# Nanobody variants against a DUF2188 protein

The target is a DUF2188 domain-containing protein from Brevundimonas sp.

Target sequence: MITSGRHVISGLRGGWRVRMTGAHKATRVFPTREEAIAFARAETRREGGDLFIHNDDGTVDDVRTYERRVG

Starting nanobody, numbered sequentially along the chain: QVQLVESGGGLVQAGGSLRLSCAVSGRTSSINLMGWFRQAPGKEREFVATILLRFGILLYADSVKGRFTISRDTAKNMVFLQMNSLKIEDTALYYCAVSVQKFLSGSRDPEEYDYWGQGTQVTVSS

Modelled complex:
């Protein structure tokens, strides 16, 4: 199946948002980038898919990809 | 098996430009990252730039953003690094590297890259 993805993006006032593919509004907001990444990584690792980590300026910093574990 | 041959290094004056090339051959269909790293004497190998082929995304180290451009010629299986506004601190042995891993845990991490060239020296003089 086509994997879903998540984006870790900065907010206007310095928070960090996790936004899922297909849900164009942020679902979770964190005080730090590291917390947003940790949350998004755990969810993406569990479900499989792509994780897009963004810089403050909105450009992509890195992409991590995960296979969903079966079982 | 994938083989990589870098070329285009040399001596250049600060402020100058060089273009590095990397010819990629062998079993290339599984390649997911094509990138450049560099190593100065006494330092660890450092990320410079990479192409995430599945996504068409280009990533750069902060120290080279705006000065270096990575590109590829898909038909010829080549990857290039255009280096402009060179600084003395850009002096290093530059390596081309590729990853054939299906899943990525960090495209800036040299451990993600499975095949490496022997490197081409870039020396920037004042």
């Amino acid at each position: 199946m086509i994997t879903s993805g998540r984006h870790v993006i900065s907010g206007l006032r310095g928070g960090w948002r996790v936004r899922m593919t297909g849900a164009h509004k942020a679902t979770r907001v964190f005080p730090t980038r590291e917390e947003a990444i940790a949350f998004a990584r755990a969810e993406t690792r569990r479900e499989g898919g792509d994780l897009f980590i963004h810089n403050d300026d909105g450009t992509v910093d890195d992409v991590r990809t995960y296979e969903r574990r079966v079982g | 098996q994938v083989q990589l041959v870098e070329s285009g290094g040399g001596l250049v004056q600060a402020g100058g430009s060089l273009r590095l090339s990397c010819a990629v051959s062998g079993r290339t269909s599984s390649i997911n990252l094509m990138g450049w790293f560099r190593q100065a004497p006494g330092k660890e190998r450092e990320f410079v730039a990479t192409i995430l082929l599945r996504f068409g995304i280009l990533l750069y180290a902060d120290s080279v953003k705006g000065r270096f451009t990575i590109s590829r010629d898909t038909a010829k299986n080549m990857v290039f690094l255009q280096m402009n506004s060179l600084k003395i601190e850009d002096t290093a042995l530059y390596y081309c590297a590729v990853s054939v891993q299906k899943f990525l845990s960090g495209s800036r991490d040299p451990e993600e890259y499975d095949y490496w060239g022997q490197g081409t020296q870039v020396t920037v003089s004042s």

All structures and binding outcomes here are computed predictions, and none comes from an experiment.

## Variant 1

Q: Is predicted binding tighter, looser or the same with L59N+S107R?

A: Much looser, so the starting nanobody remains the working design. In that design, L59 in CDR2 rests against target V60 and D61, while S107 in CDR3 hydrogen-bonds to target D62. The variant has no reliable modelled placement. Lost nonpolar packing or crowding by arginine could be responsible.

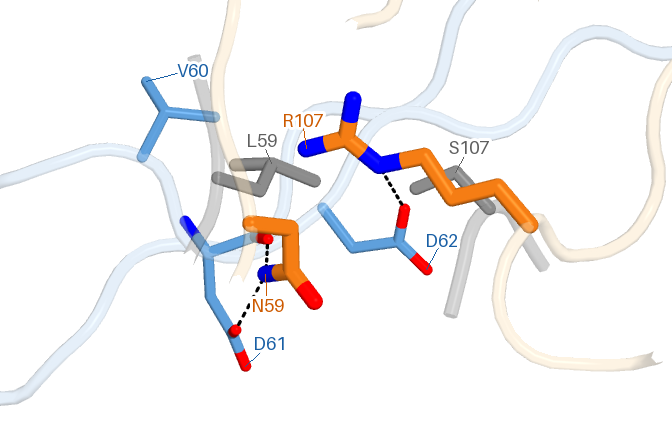
S107R and L59N near target V60, D61 and D62, with old side chains gray, new ones orange and target residues blue. Each close-up shows one of several predicted models, with close polar atoms joined by dashes; a bond that most other predictions lack is treated as absent in the text.

## Variant 2

Q: Is F103Q+R108M predicted to out-bind the working design?

A: No, it falls short. Both changes affect CDR3, where F103 lies against target T65, Y66 and E67, and R108 forms a salt bridge with target D61. Glutamine lacks the ring and methionine the charge, but the variant's position is too uncertain to tell which matters.

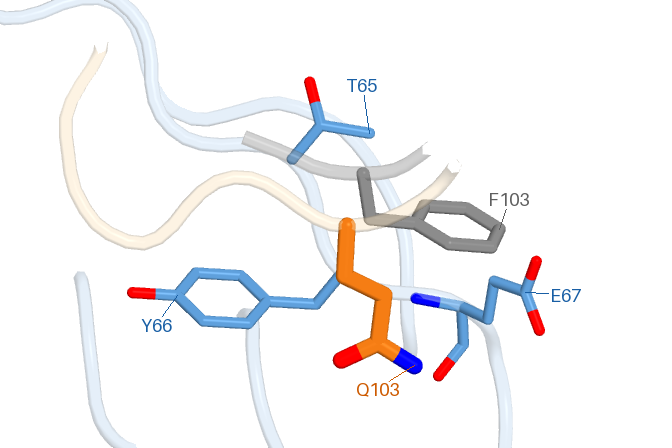
F103Q beside target T65, Y66 and E67.

## Variant 3

Q: Going by the predictions, should I prioritize making F103L+G106R+S107E?

A: No, computed binding falls sharply, and no dependable binding arrangement emerges. Binder G106 only grazes target D62, and arginine adds considerable bulk there. S107E puts a negative charge where serine bonded to that same aspartate, so repulsion is plausible, though F103L also removes a ring.

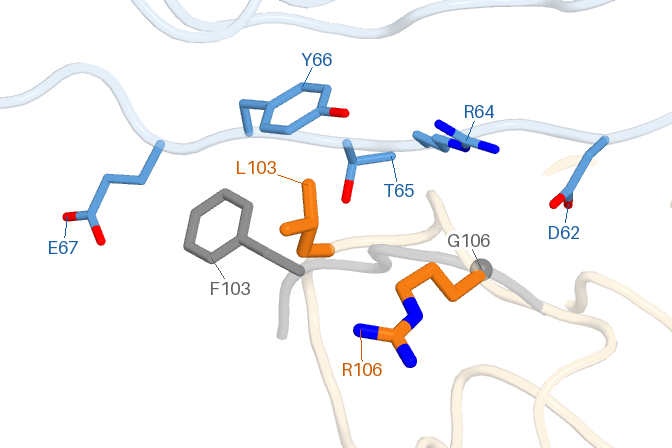
F103L and G106R, laid onto the working design's pose, near target D62 and R64 through E67.

## Variant 4

Q: Should I expect L104N+S105T+R108Q to boost binding?

A: No, expect a decline. In CDR3, N104 keeps the backbone-to-backbone hydrogen bond with target T65 but loses the other bond to it, while T105 gains a backbone hydrogen bond to target R64. Q108 still bonds to the backbone of target D61 but, being neutral, cannot form the salt bridge. Binder F55 also loses touch with target T65. These losses may outweigh the gain.

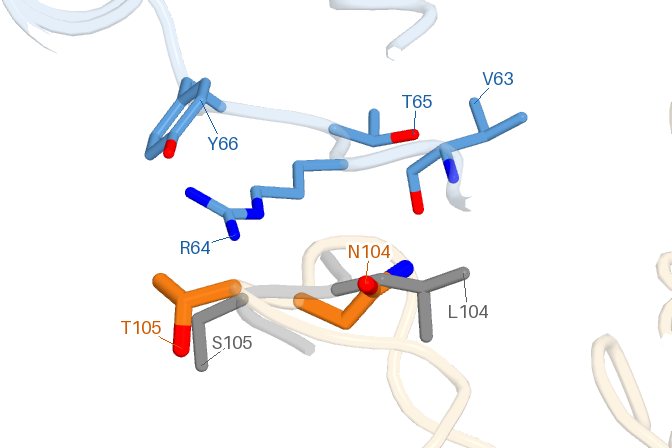
L104N and S105T beside target V63, R64, T65 and Y66.

## Variant 5

Q: What is the predicted verdict on F55Y+F103E: tighter, looser or the same?

A: Looser. F55 in CDR2 sits against target D50, F52, V63 and T65. Tyrosine adds a hydrogen bond to D50 and reaches T3, but leaves V63 and T65. Binder E103 gains a salt bridge with target R69 and a bond to the E67 backbone, yet also leaves T65. The new polar contacts apparently fail to repay the lost packing.

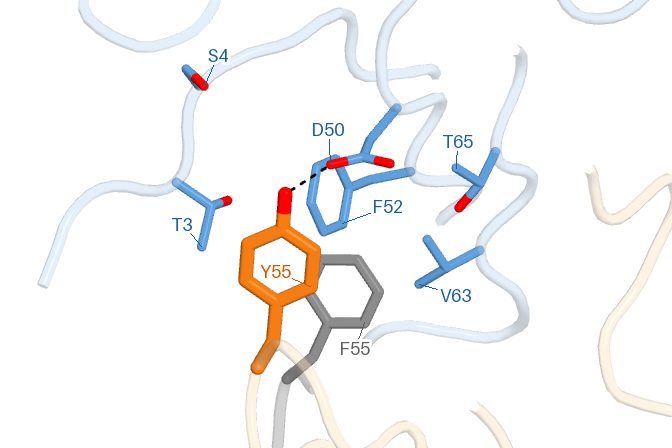
F55Y among target T3, D50, F52, V63 and T65.

## Variant 6

Q: Can R54N+F103Y out-bind the working design in the predictions?

A: No, it roughly ties and is not carried forward. Binder Y103 covers target T65, Y66 and E67 as phenylalanine did. N54 in CDR2 gives up arginine's salt bridge with target D50 and finds no lasting replacement. That bridge may be dispensable, unless the tyrosine offsets its loss.

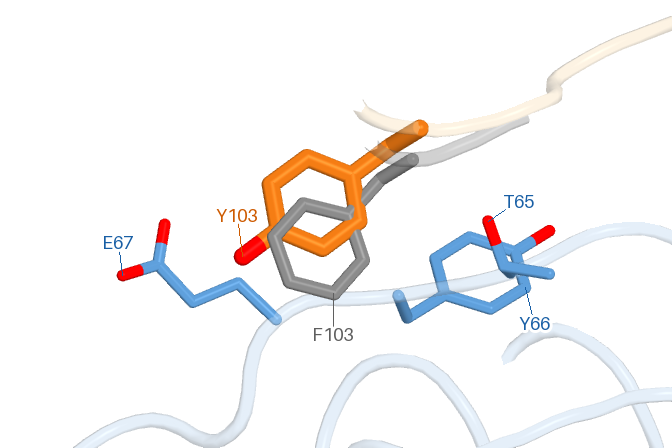
F103Y beside target T65, Y66 and E67.

## Variant 7

Q: Does L52G+I57K deserve priority when I choose binders to make?

A: No, predicted binding drops steeply, and the variant cannot be placed with confidence. In CDR2, L52 contacts target V63, and I57 contacts target F52 and V60. Glycine removes a side chain from this hydrophobic patch and lysine brings a charge into it. Either could be costly.

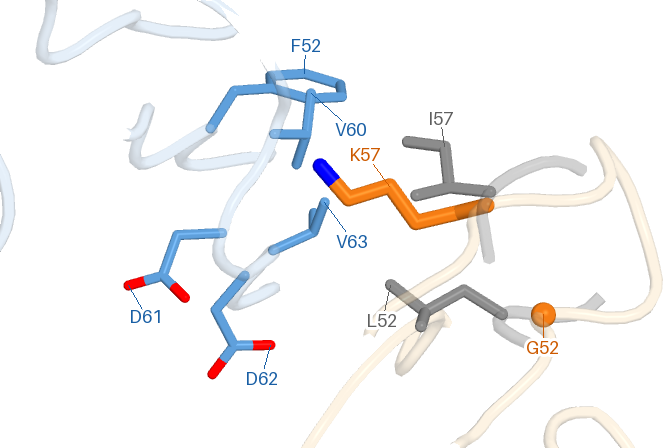
I57K and L52G, laid onto the working design's pose, near target F52 and V60 through V63.

## Variant 8

Q: Is a binding boost likely from F55Y+F103S+R108F?

A: No, a decline is predicted. The changes add a hydroxyl to the binder ring beside target F52, remove the ring lying along target Y66, and take away the charge paired with target D61. The resulting complex is too uncertain to separate these effects.

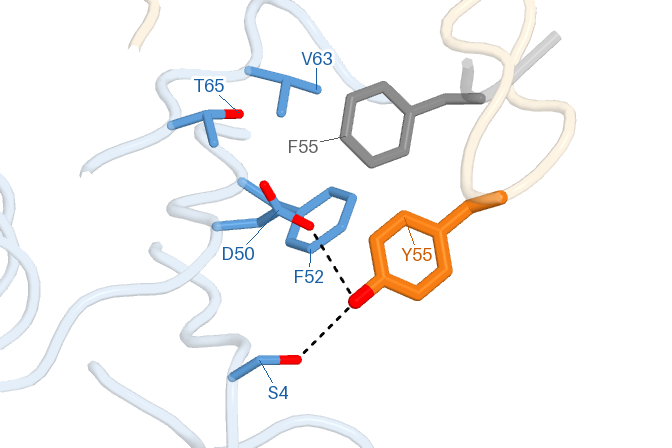
F55Y near target D50, F52, V63 and T65.

## Variant 9

Q: Does L52S+F103M+R108K give tighter, looser or unchanged binding in the model?

A: Far looser, with no trustworthy docked position. Serine is a small, polar substitute for leucine against target V63, and methionine lacks the flat ring that met target Y66. Lysine keeps the positive charge suited to target D61, so that charge alone does not seem sufficient.

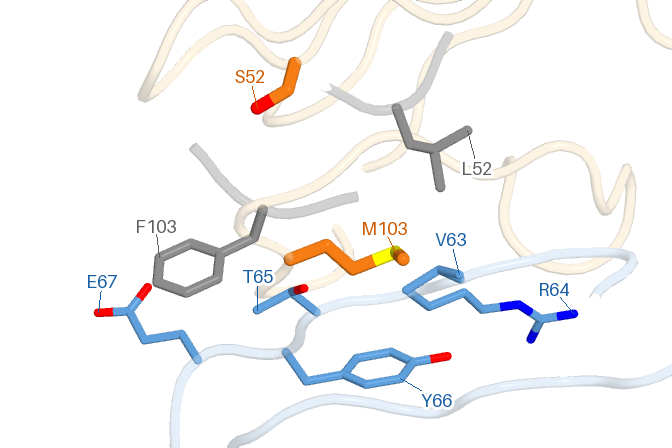
F103M and L52S beside target V63 through E67.

## Variant 10

Q: Is R54K+F55W+S105N expected to out-bind the working design?

A: No, it comes out about level, and the working design stays. Binder K54 preserves the salt bridge with target D50, and W55 still covers target D50, F52 and V63, though not T65. N105 gains a backbone hydrogen bond to target R64, while binder L104 loses one to T65. Keeping both charge and aromatic packing may explain the tie.

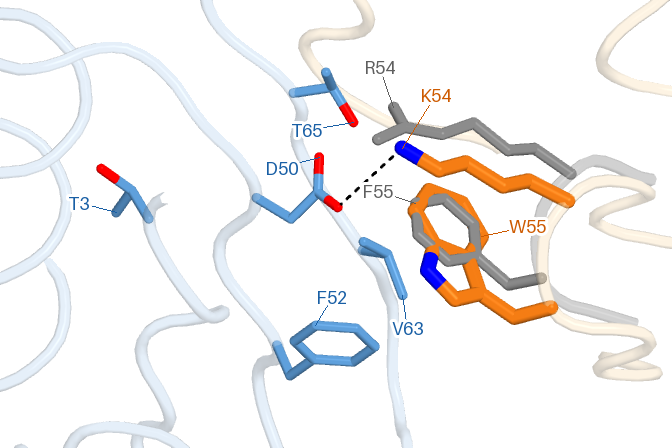
F55W and R54K near target T3, D50, F52, V63 and T65.

## Variant 11

Q: Should F55R+L59K go high on my list of binders to make?

A: No, computed binding falls a long way, and the fit to the target is unresolved. Both changes replace hydrophobic CDR2 side chains with positive ones. Although target D50 and D61 are nearby, the result suggests that covering target F52, V60 and V63 matters more than offering those acids a partner.

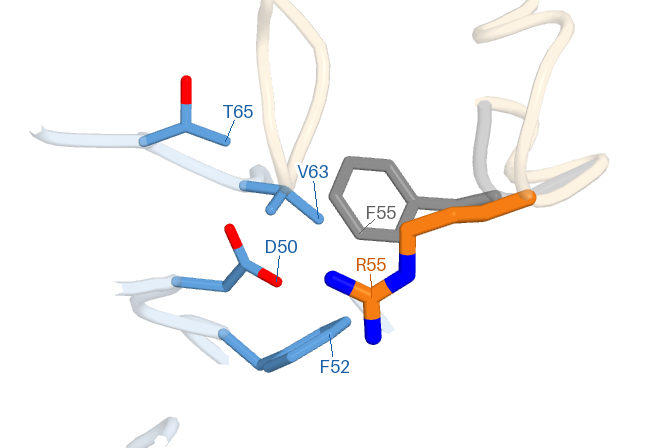
F55R, laid onto the working design's pose, near target D50, F52, V63 and T65.

## Variant 12

Q: Should I expect better binding from L52G+L104Y?

A: No, expect a large decline. The modelled placement is unreliable. Glycine again strips away the side chain contacting target V63. Binder L104 bonds to target T65 through its backbone, which tyrosine could also do, although a bulky ring might disturb the loop.

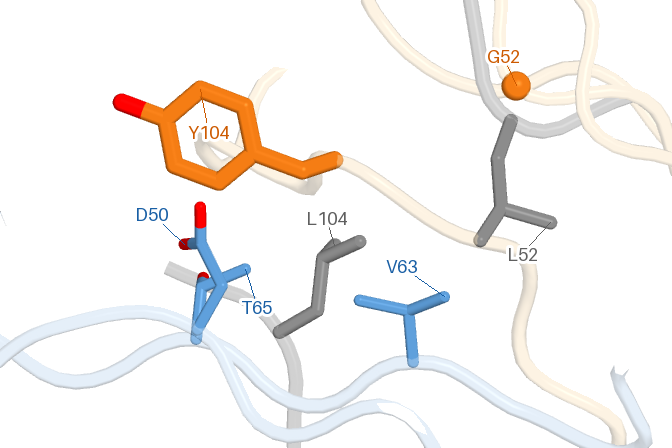
L104Y and L52G, laid onto the working design's pose, near target D50, V63 and T65.

## Variant 13

Q: Tighter, looser or the same: what is predicted for I57F+L104G+G106S?

A: Much looser, with no convincing arrangement on the target. Phenylalanine may be too large for the binder's I57 site against target F52 and V60. Glycine at binder position 104 may loosen the backbone that pairs with target T65. G106S adds a hydroxyl near target D62, but its own effect cannot be read here.

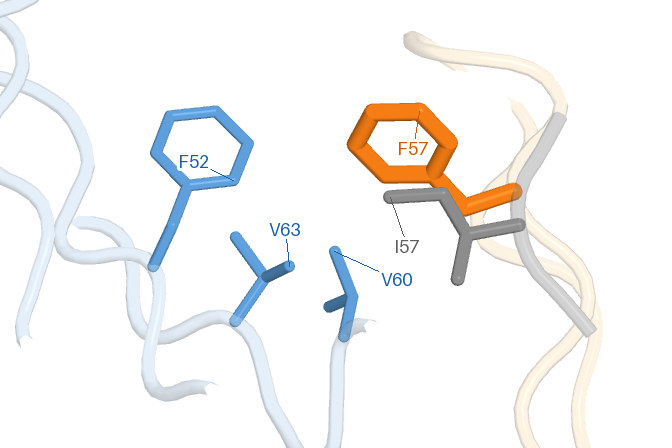
I57F beside target F52, V60 and V63.

## Variant 14

Q: Can L52V+L104V+S105D out-bind the working design in the model?

A: Yes, by a wide margin, and it becomes the working design. Binder V52 keeps the contact with target V63, and V104 keeps the backbone pairing with target T65. Where S105 only brushed target R64, D105 forms salt bridges with R64 and the helix residue R41, and both hydrogen-bonds to and rests against target Y66.

Binder S107 trades its side-chain bond to target D62 for one to the V63 backbone, R108 settles against target D61 and D62, and F55 leaves target T65. Placing an acid between target arginines is the likeliest source of the gain, though the valines may contribute.

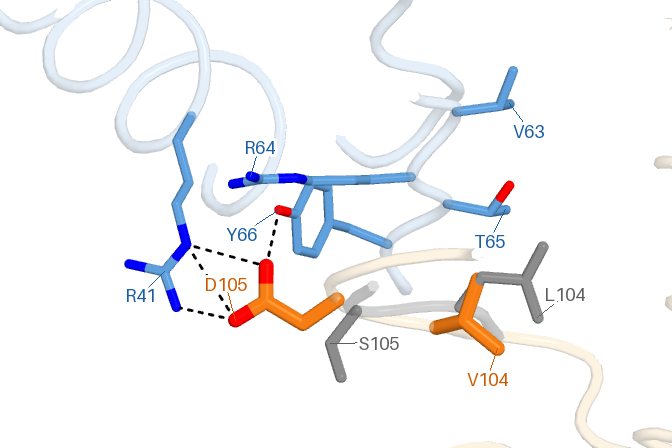
L104V and S105D near target R41 and V63 through Y66.

## Variant 15

Q: On predicted binding, should I prioritize R54H+L59K?

A: No, it falls far below the new working design and has no well-defined placement. By now, binder R54 bonds to target T65 as well as D50, and L59 lies across target V60, D61 and D62. Histidine is shorter than arginine and mostly neutral. As in variants 1 and 11, losing the leucine accompanies a large drop, though it is never changed alone.

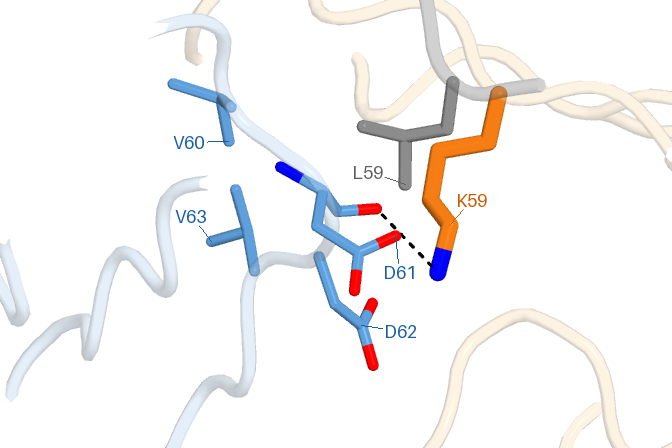
L59K beside target V60, D61, D62 and V63.

## Variant 16

Q: Should I expect L58F+G106S to strengthen binding?

A: Yes, a boost is predicted, and both changes are kept. L58 in CDR2 has no persistent target contact, and phenylalanine only skims target V60. Binder S106 hydrogen-bonds to target D62, which glycine merely brushed. Binder D105 exchanges its salt bridge with target R64 for a backbone hydrogen bond. The serine's bond may explain the gain, which would suggest that the accompanying changes caused the drop in variant 13.

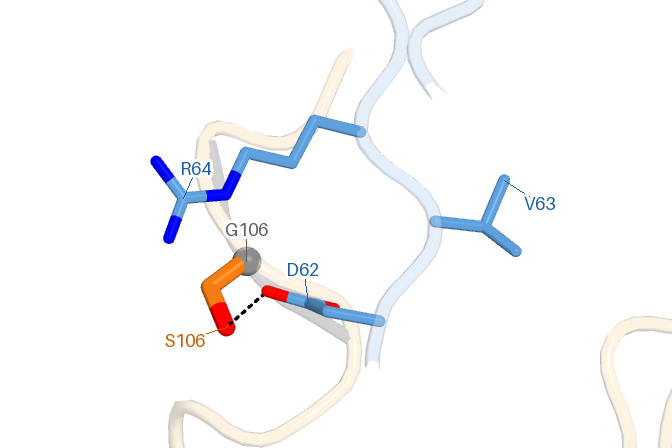
G106S beside target D62, V63 and R64.

## What the target wants

The best design is variant 16, which carries L52V+L58F+L104V+S105D+G106S. Its predicted binding is far better than the starting nanobody's, with moderate confidence in the modelled interface.

Final sequence: QVQLVESGGGLVQAGGSLRLSCAVSGRTSSINLMGWFRQAPGKEREFVATIVLRFGIFLYADSVKGRFTISRDTAKNMVFLQMNSLKIEDTALYYCAVSVQKFVDSSRDPEEYDYWGQGTQVTVSS

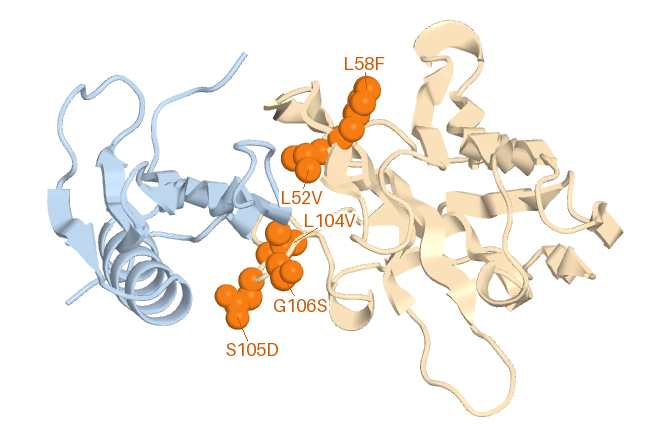
The final complex, with the target pale blue, the binder pale orange and side chains that differ from the start as orange spheres.

The predictions favor hydrophobic CDR2 side chains over target F52, V60 and V63: valine or leucine at binder position 52, an aromatic ring at 55, isoleucine at 57 and leucine at 59. The salt bridge from binder R54 to target D50 appears less essential.

In CDR3, they favor an aromatic ring at 103 against target T65 through E67, and a residue such as valine at 104 whose backbone pairs with T65. Aspartate at 105 suits target R41 and Y66. Serines at 106 and 107 supply hydrogen bonds to target D62 and V63, and arginine at 108 pairs with target D61.

The predictions disfavor charges or glycine in the hydrophobic CDR2 patch, losing the ring at 103, large charged residues at 107, and replacing R108. Every variant combines changes, so these preferences for individual positions remain inferences.